# Side-chain changes in a nanobody designed against ribosomal protein bS6

The target was small ribosomal subunit protein bS6 from Bacteria candidate phyla.

Target sequence: MLIIWPGGFMRSYENILILDPTIEEDAIEKELKEIENLIKKGGGEIISIDKWGKKKLAYPIKKNDTGYYFLLNLKLKPKAVGDIELKYKLNQNILRYSIIGKEEDAKL

Starting nanobody (numbered sequentially along the chain): EVQLVESGGGQVETGGSLRLSCQASGSILGFDLLAWFRQRPGKEREFVATITADEDSATYGSSVKGRFTISRDNAKSTVYLQMNSLKPEDTAVYYCYALGPDYTSWGQGTQVTVSS

This is the structural model for those sequences.
């Protein structure tokens, strides 16, 4: 795959987050702000945050059967995705995450 | 890993209805979230609808709310998208998506074309 690398090129991503249901609502907002800062620090931009609310999980995580679900629409440099996923993996308040590119990687 | 295959796409007139199906090759009970996304011509892929392990817990994109209904049939390992009051702007490839603890799964898509 040949693409023009990322200094001026951003791609769009859907980022799904499931957060720990035991944290209080103001702690959720603080956590989301920290995630926004992480994304901006990587040179990214948050287009929107859709709050889907507290919903059931298919399997319990940390003995929780629910989680707070979010969809973030992001613009990121493709290189930043791995760094963000690593930070998500280390974040004890994030139970699940997914970052999916909206564009096919068929570009040269 | 569970494979997803969409079907039920096709051509329909403005105001019409279609029902999309997403058949999984195994149980869908292990996924936290099942969803439909779409990619309209010349546009980025966008969120359409999601349903979680609780079948009553669905969320919709603003452009489809009130017209589309997501549902699931766990016994048939199938996710549905009932699309009513279709508009030309709903013309897109529709993709099924599943998020679980170990992996995500993604269908190849089905084309929906709404003619004026």
């Amino acid at each position: 795959m040949l693409i023009i690398w990322p200094g001026g090129f951003m791609r769009s991503y859907e980022n799904i987050l499931i957060l720990d249901p035991t944290i209080e609502e103001d702690a959720i907002e603080k956590e989301l702000k920290e995630i926004e800062n992480l994304i901006k620090k990587g040179g990214g931009e948050i287009i929107s945050i859709d709050k889907w609310g507290k919903k059931k999980l298919a399997y319990p995580i940390k003995k929780n059967d629910t989680g707070y679900y979010f969809l973030l629409n992001l613009k990121l440099k493709p290189k930043a995705v791995g760094d963000i996923e690593l930070k998500y993996k280390l974040n004890q308040n994030i139970l699940r995450y997914s970052i999916i590119g909206k564009e096919e990687d068929a570009k040269l | 890993e569970v494979q997803l295959v969409e079907s039920g796409g096709g051509q329909v007139e403005t105001g019409g209805s279609l029902r999309l199906s997403c058949q999984a090759s195994g149980s869908i009970l292990g996924f936290d979230l099942l969803a439909w996304f779409r990619q309209r011509p010349g546009k980025e892929r966008e969120f359409v609808a999601t349903i979680t392990a609780d079948e009553d817990s669905a969320t919709y994109g603003s452009s489809v709310k009130g017209r589309f209904t997501i549902s699931r049939d766990n016994a048939k390992s199938t996710v549905y998208l009932q699309m009513n009051s279709l508009k030309p702007e709903d013309t897109a490839v529709y993709y099924c998506y599943a998020l679980g603890p170990d992996y995500t799964s993604w269908g190849q898509g089905t084309q929906v074309t709404v003619s004026s």

All structures and binding outcomes below were computed, and none was measured.

## 1. A53F

A53F, in CDR2, was predicted to leave binding about unchanged. The nanobody could not be placed reliably on the target with either methyl or phenyl at this position, so the comparison said little. The starting design was retained.

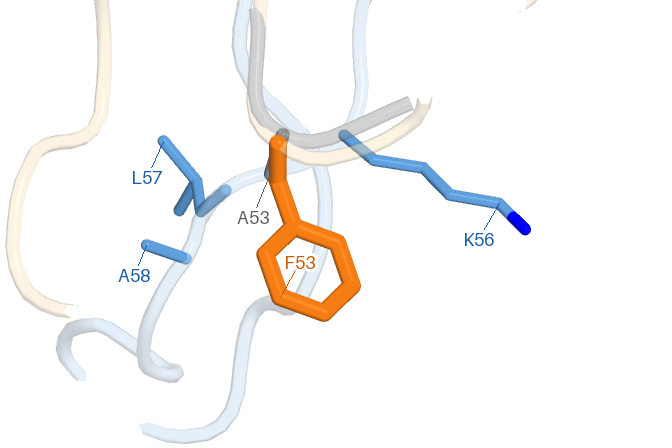
Binder change A53F near target K56, L57 and A58, with the old side chain gray, the new one orange and target residues blue. Each close-up shows one of several predicted models, with close polar atoms joined by dashes; the description keeps to bonds found in a majority of the models.

## 2. T59R

The CDR2 change T59R underperformed the starting design in silico and was dropped. It introduced a long, positively charged side chain, but with both binding modes uncertain, no contact could explain the result.

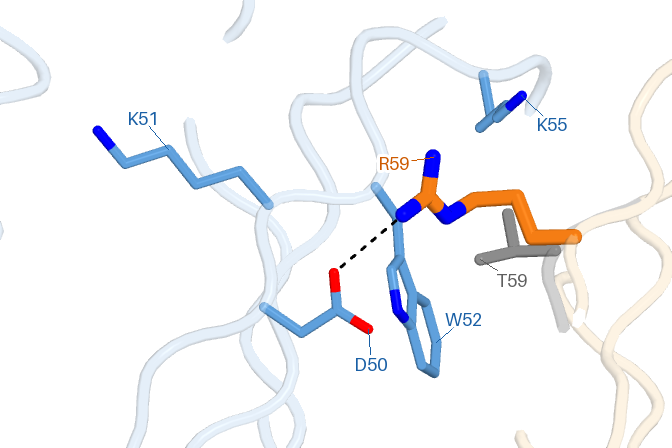
Binder change T59R with target D50, K51, W52 and K55.

## 3. T50V and P101R

Together, T50V in CDR2 and P101R in CDR3 were predicted to improve binding, and this variant became the best design so far. A credible binding mode emerged. Binder V50, with a methyl replacing threonine's hydroxyl, rested against target W52, a suitable partner for a nonpolar group. Binder R101 lay along target Y59 and R96, despite sharing the latter's positive charge. Neither change could be credited separately.

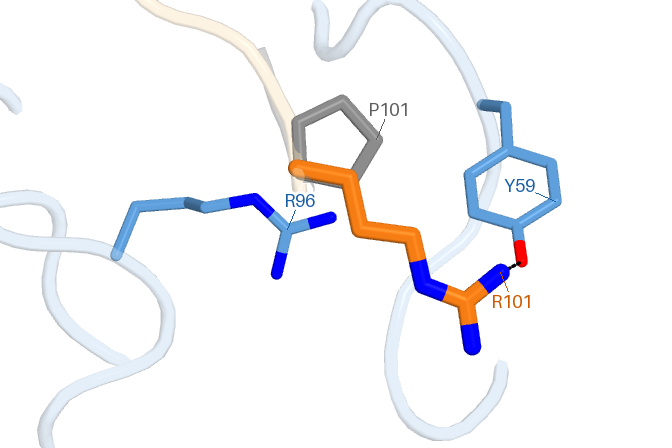
Binder change P101R with target Y59 and R96.

## 4. S57D

S57D, in CDR2, was predicted to be harmless but no improvement, and was not kept. The serine had hydrogen-bonded to target K55, whereas the aspartate leaned against that lysine and formed a salt bridge. The charge pairing may have only offset the greater cost of stripping water from a carboxylate.

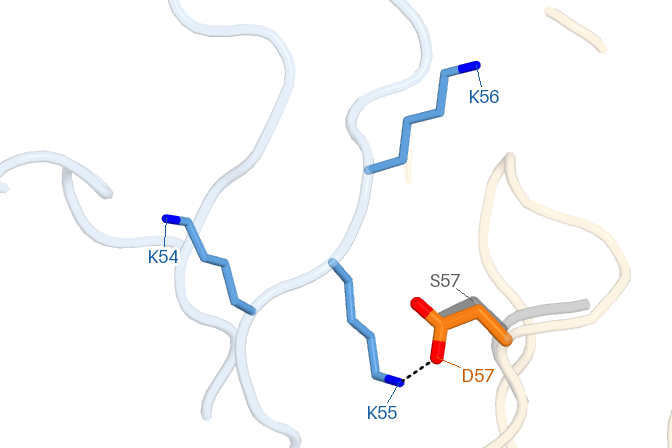
Binder change S57D with target K54, K55 and K56.

## 5. L29W and V50W

A large predicted loss followed L29W in CDR1 and V50W in CDR2, and both were discarded. Binder L29 had only grazed target A58, while V50 had sat against target W52. With two tryptophans, the binding mode became uncertain. Crowding at position 50 was a plausible cause, though it was not isolated.

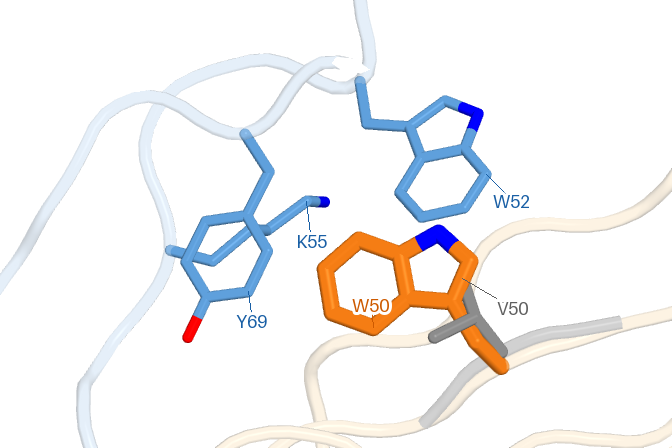
Binder change V50W with target W52, K55 and Y69.

## 6. Y103G

Y103G, in CDR3, outperformed the best design so far in silico and was carried forward. Neither residue made a lasting target contact, so the effect appeared indirect. Binder D32 gained packing against target R96, and binder L99 against target R96 and S98, while binder R101 moved away from the like-charged R96. Glycine's flexibility may have let the loop settle differently.

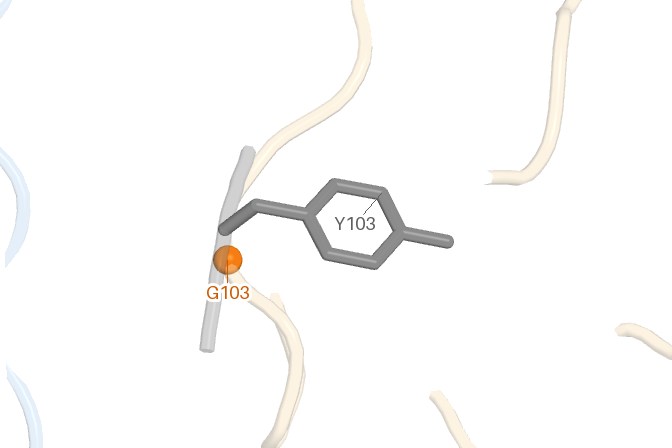
Binder change Y103G, with no target residue near enough to draw.

## 7. L29Y

The CDR1 change L29Y was predicted to impair binding and was rejected. The leucine had brushed target A58, and the tyrosine brushed both A58 and Y59. The aromatic ring found no substantial packing, and these marginal contacts did not explain the loss.

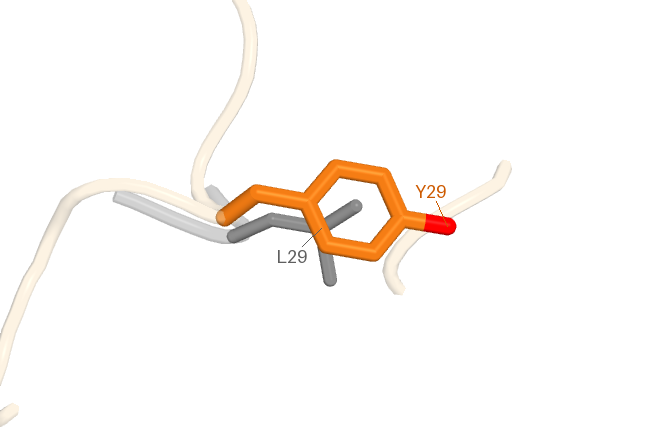
Binder change L29Y, with no target residue near enough to draw.

## 8. E55D

E55D, in CDR2, was expected to reduce affinity and was set aside. It shortened the side chain by one methylene while preserving its charge. Neither residue engaged the target consistently, leaving the result unexplained.

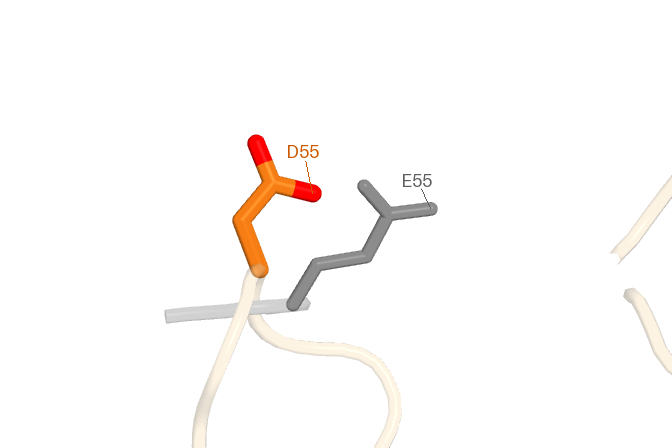
Binder change E55D, with no target residue near enough to draw.

## 9. D32L and E55D

Combining D32L in CDR1 with E55D in CDR2 gave a predicted gain, and both were adopted. Binder D32 had contacted target I18, Y69 and R96, with a salt bridge to R96 and a hydrogen bond to the A58 backbone. Leucine gave up those two polar interactions but nestled among target I18, L57, Y59, I61 and R96, keeping the backbone hydrogen bond to Y69. Elsewhere, binder T104 gained contact with target I100, while binder L99 lost its packing against target I16 and R96.

Binder D55 still had no stable partner, and E55D alone had underperformed, so D32L was the likely source of the gain. This largely hydrophobic pocket apparently suited a nonpolar side chain better than a charge.

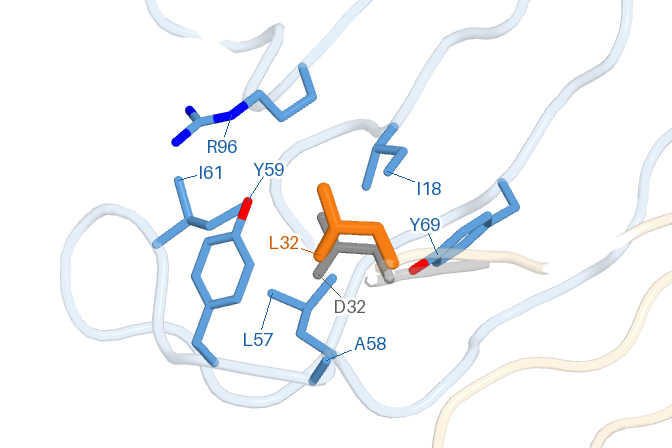
Binder change D32L with target I18, L57, Y59, I61, Y69 and R96.

## 10. T52E and R101L

T52E in CDR2 with R101L in CDR3 was predicted to be very harmful, and neither was kept. Binder T52 had fitted against target K55 and Y69, and R101 against target Y59; afterwards, no reliable placement remained. Glutamate could in principle pair with lysine, but may have been too long for this site. The two effects could not be separated.

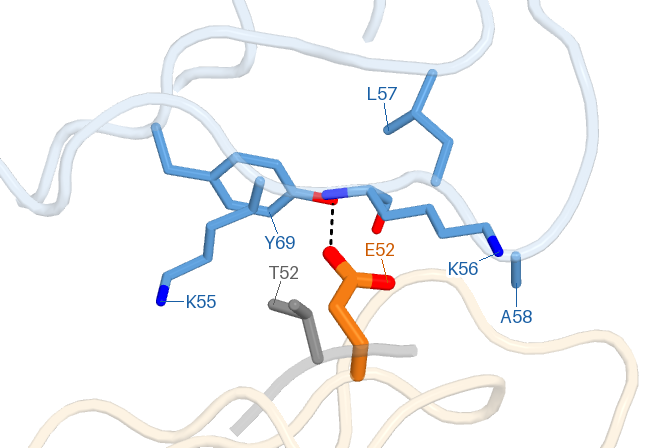
Binder change T52E with target K55, K56, L57, A58 and Y69.

## 11. G30S, F31T, L99F and T104S

G30S and F31T in CDR1, with L99F and T104S in CDR3, were expected to enhance affinity and yielded a new best design so far. Binder position 30 still only skimmed target A58 and Y59, and position 31 only A58. Whereas binder L99 had lightly touched target I16, I18 and S98, phenylalanine lay against target I16, R96, Y97 and S98, its flat ring plausibly covering these strands better. Binder S104 kept threonine's contact with target I100 and added a hydrogen bond to S98.

Meanwhile, binder Y97 lost its hydrogen bond to target S98, and binder W106 its contact with target I100. The gain could be assigned only to the four changes together.

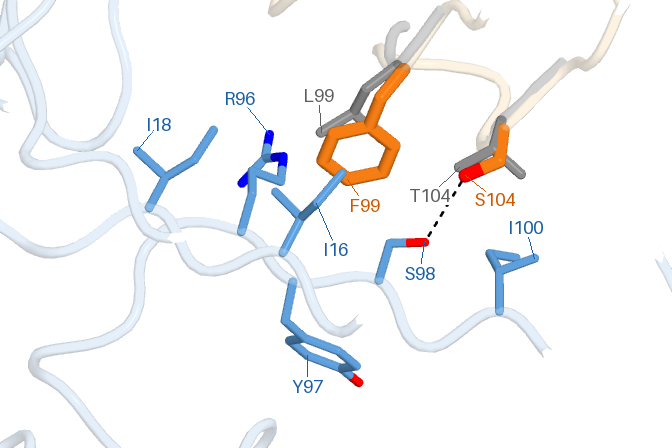
Binder changes L99F and T104S with target I16, I18, R96, Y97, S98 and I100.

## 12. L32G and S57A

L32G in CDR1 and S57A in CDR2 were predicted to impair binding severely and were dropped. Glycine merely grazed target A58, forfeiting leucine's pocket contacts and backbone hydrogen bond to target Y69. Binder L33 shifted from target I16 to W52, and binder T52 lost contact with target Y69. Since binder A57 preserved the backbone hydrogen bond to target K55, the emptied pocket seemed the likelier cause.

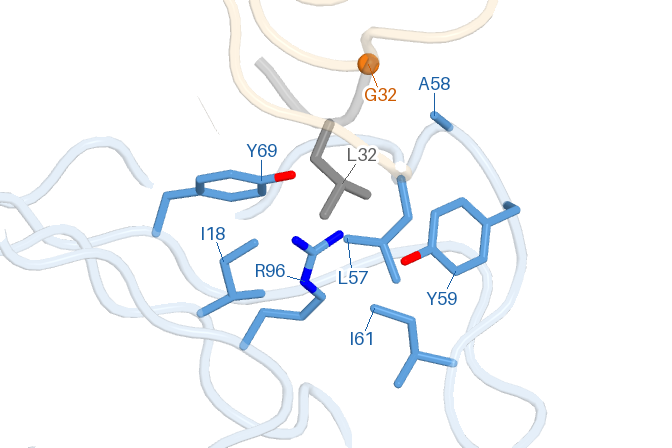
Binder change L32G with target I18, Y59, I61, Y69 and R96.

## 13. L32D and D54A

The pairing of L32D in CDR1 and D54A in CDR2 underperformed greatly in silico and was rejected. Aspartate at position 32 regained the salt bridge to target R96 and the hydrogen bond to the A58 backbone, but contacted L57 and Y69 in place of I18, Y59 and I61. Binder A54 sat more closely against target K56 than D54 had, and binder L33 again moved from target I16 to W52. The polar bonds probably could not replace leucine's packing, although D54A may have contributed.

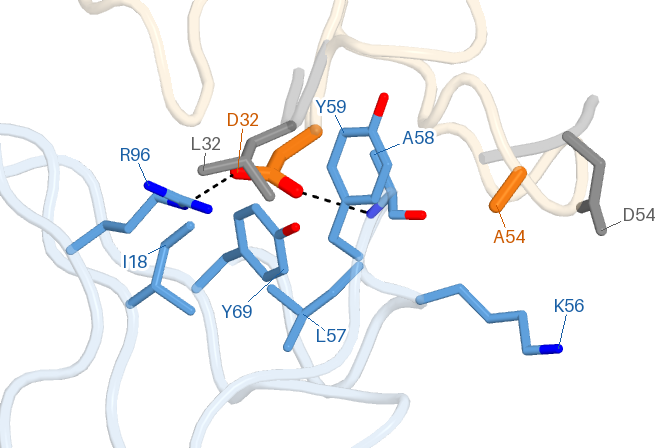
Binder changes L32D and D54A with target I18, K56, A58, Y59 and R96.

## 14. S30G, T31F, R101P and S104T

Restoring four starting residues through S30G, T31F, R101P and S104T was predicted to be harmful, and the variant was not kept. The two CDR1 positions remained peripheral, and in CDR3 proline met target Y59 as arginine had. Binder T104 still touched target I100 but lacked serine's hydrogen bond to S98. Binder L32 also lost target I61, and binder F37 lost target L71. Because F99 was retained, at least one of the four replaced residues appeared useful in its own right.

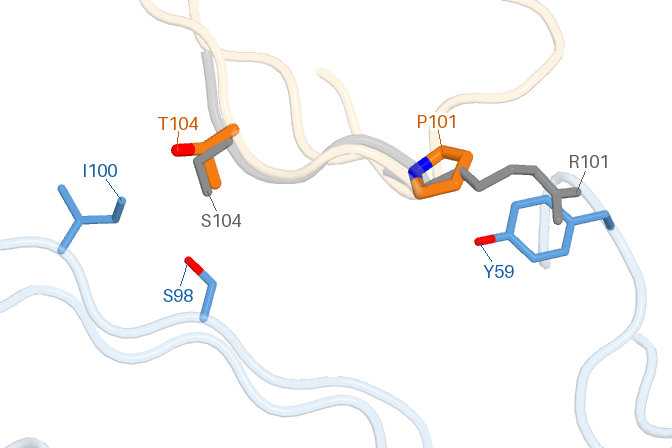
Binder changes S104T and R101P with target Y59, S98 and I100.

## 15. T31E and L32Y

Two CDR1 changes, T31E and L32Y, were expected to reduce affinity sharply and were discarded. Binder E31 brushed target A58 much as threonine had. Binder Y32 also only brushed A58, abandoning leucine's contacts with target I18, Y59, I61, Y69 and R96. Neighboring binder contacts shifted much as they had with glycine, suggesting that tyrosine was too bulky to enter the pocket and likewise left it unfilled.

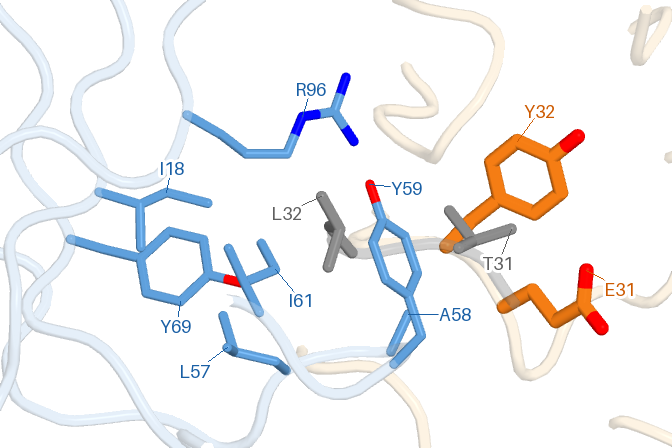
Binder changes L32Y and T31E with target I18, A58, Y59, I61 and R96.

## 16. T52Q and Y97T

T52Q in CDR2 and Y97T in CDR3 produced a large predicted loss and were not retained. Binder T52 had contacted target K55 and Y69 and hydrogen-bonded to the K56 backbone, while binder Y97 had covered target I16. The variant had no dependable binding mode. As with glutamate, a longer residue at position 52 may have fitted poorly, but removing the aromatic ring could equally have been responsible.

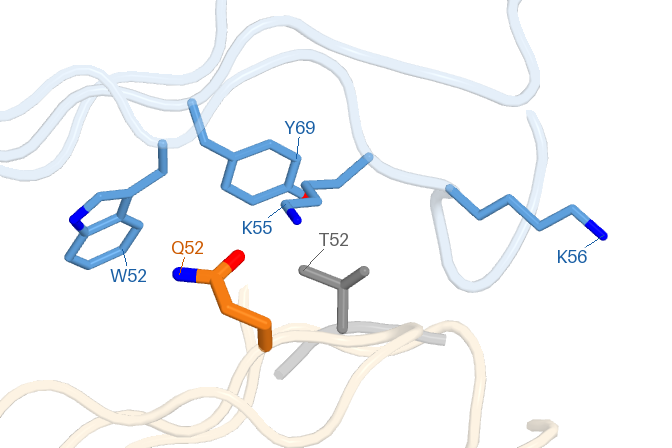
Binder change T52Q with target W52, K55, K56 and Y69.

## 17. L32D, V50T, A58T and R101K

L32D, V50T, A58T and R101K, spanning all three CDRs, were predicted to impair binding greatly and were dropped. Binder L32 had filled its pocket, V50 had met target W52, A58 had skimmed target K55, and R101 had rested on target Y59. The variant could not be positioned with confidence. Making two nonpolar contact residues polar was a plausible, unisolated cause.

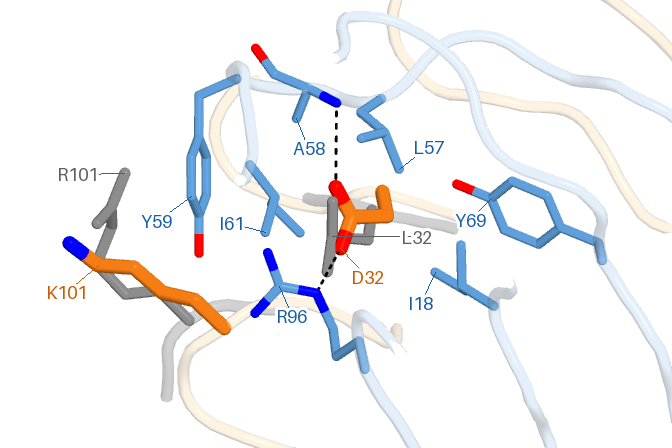
Binder changes L32D and R101K with target I18, Y59, I61, Y69 and R96.

## 18. S30K, L32D, S57N and F99W

The variant carrying S30K, L32D, S57N and F99W underperformed in silico and was set aside. In CDR1, K30 stayed peripheral, while D32 again traded leucine's packing for bonds to target R96 and the A58 backbone. In CDR2, N57 kept the backbone bond to target K55 and added a hydrogen bond to the K54 backbone. In CDR3, W99 extended phenylalanine's contacts to target I18, but S104 lost target S98 and I100. The added contacts may have cushioned the removal of leucine without making up for it.

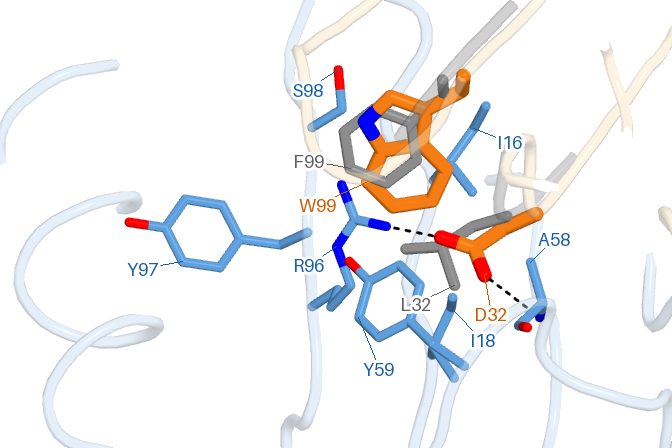
Binder changes L32D and F99W with target I16, I18, A58, R96 and S98.

## 19. R101Y

R101Y, in CDR3, made no appreciable difference to predicted binding, and arginine was retained. Tyrosine made only glancing contact with target Y59, where arginine had rested more fully. Neither that packing nor the positive charge therefore seemed essential.

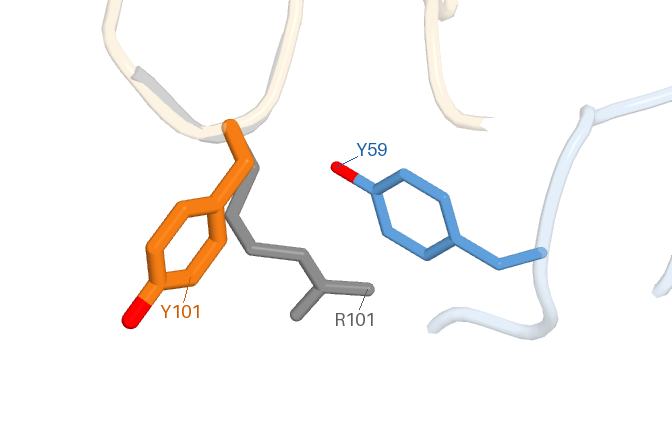
Binder change R101Y with target Y59.

## The final design and what the target favored

Variant 11 was best overall and far outperformed the starting design in silico, with a confidently modelled interface. It carried G30S, F31T, D32L, T50V, E55D, L99F, P101R, Y103G and T104S.

Final sequence: EVQLVESGGGQVETGGSLRLSCQASGSILSTLLLAWFRQRPGKEREFVAVITADDDSATYGSSVKGRFTISRDNAKSTVYLQMNSLKPEDTAVYYCYAFGRDGSSWGQGTQVTVSS

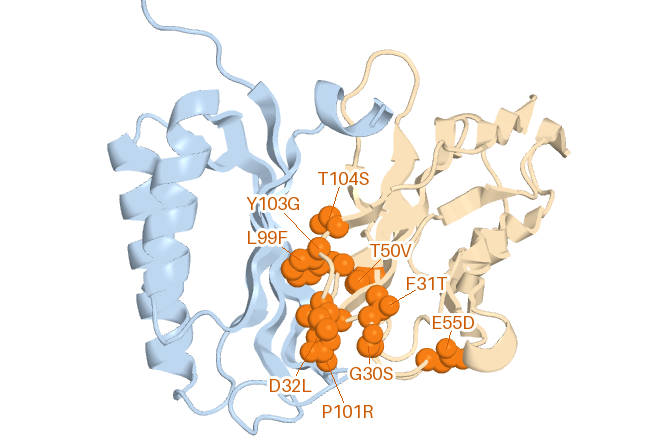
The final complex, with the target pale blue, the binder pale orange and side chains differing from the start as orange spheres.

The predictions most clearly favored a medium-sized, nonpolar residue at binder position 32, with leucine among target I18, Y59, I61 and R96. With less isolated evidence, they favored valine at 50 against target W52, compact threonine at 52 against target K55 and Y69, aromatic residues at 97 and 99 over target I16, and serine at 104 bonding to target S98. Glycine at 103 helped without a direct contact, while position 101 accepted arginine or tyrosine.

Unchanged binder residues completed the modelled interface. L33 met target I16 and Y69, and T59 hydrogen-bonded to target K55 and the W52 backbone. In the framework, F37 and F47 contacted target L71, E44 formed salt bridges with target K75 and K102, and R45 formed one with target E14.

The predictions disfavored tyrosine at binder position 29 and, always alongside other changes, glycine, aspartate or tyrosine at 32, tryptophan at 50, and longer polar residues at 52. Overall, they favored well-fitted nonpolar packing over added bulk or an extra salt bridge.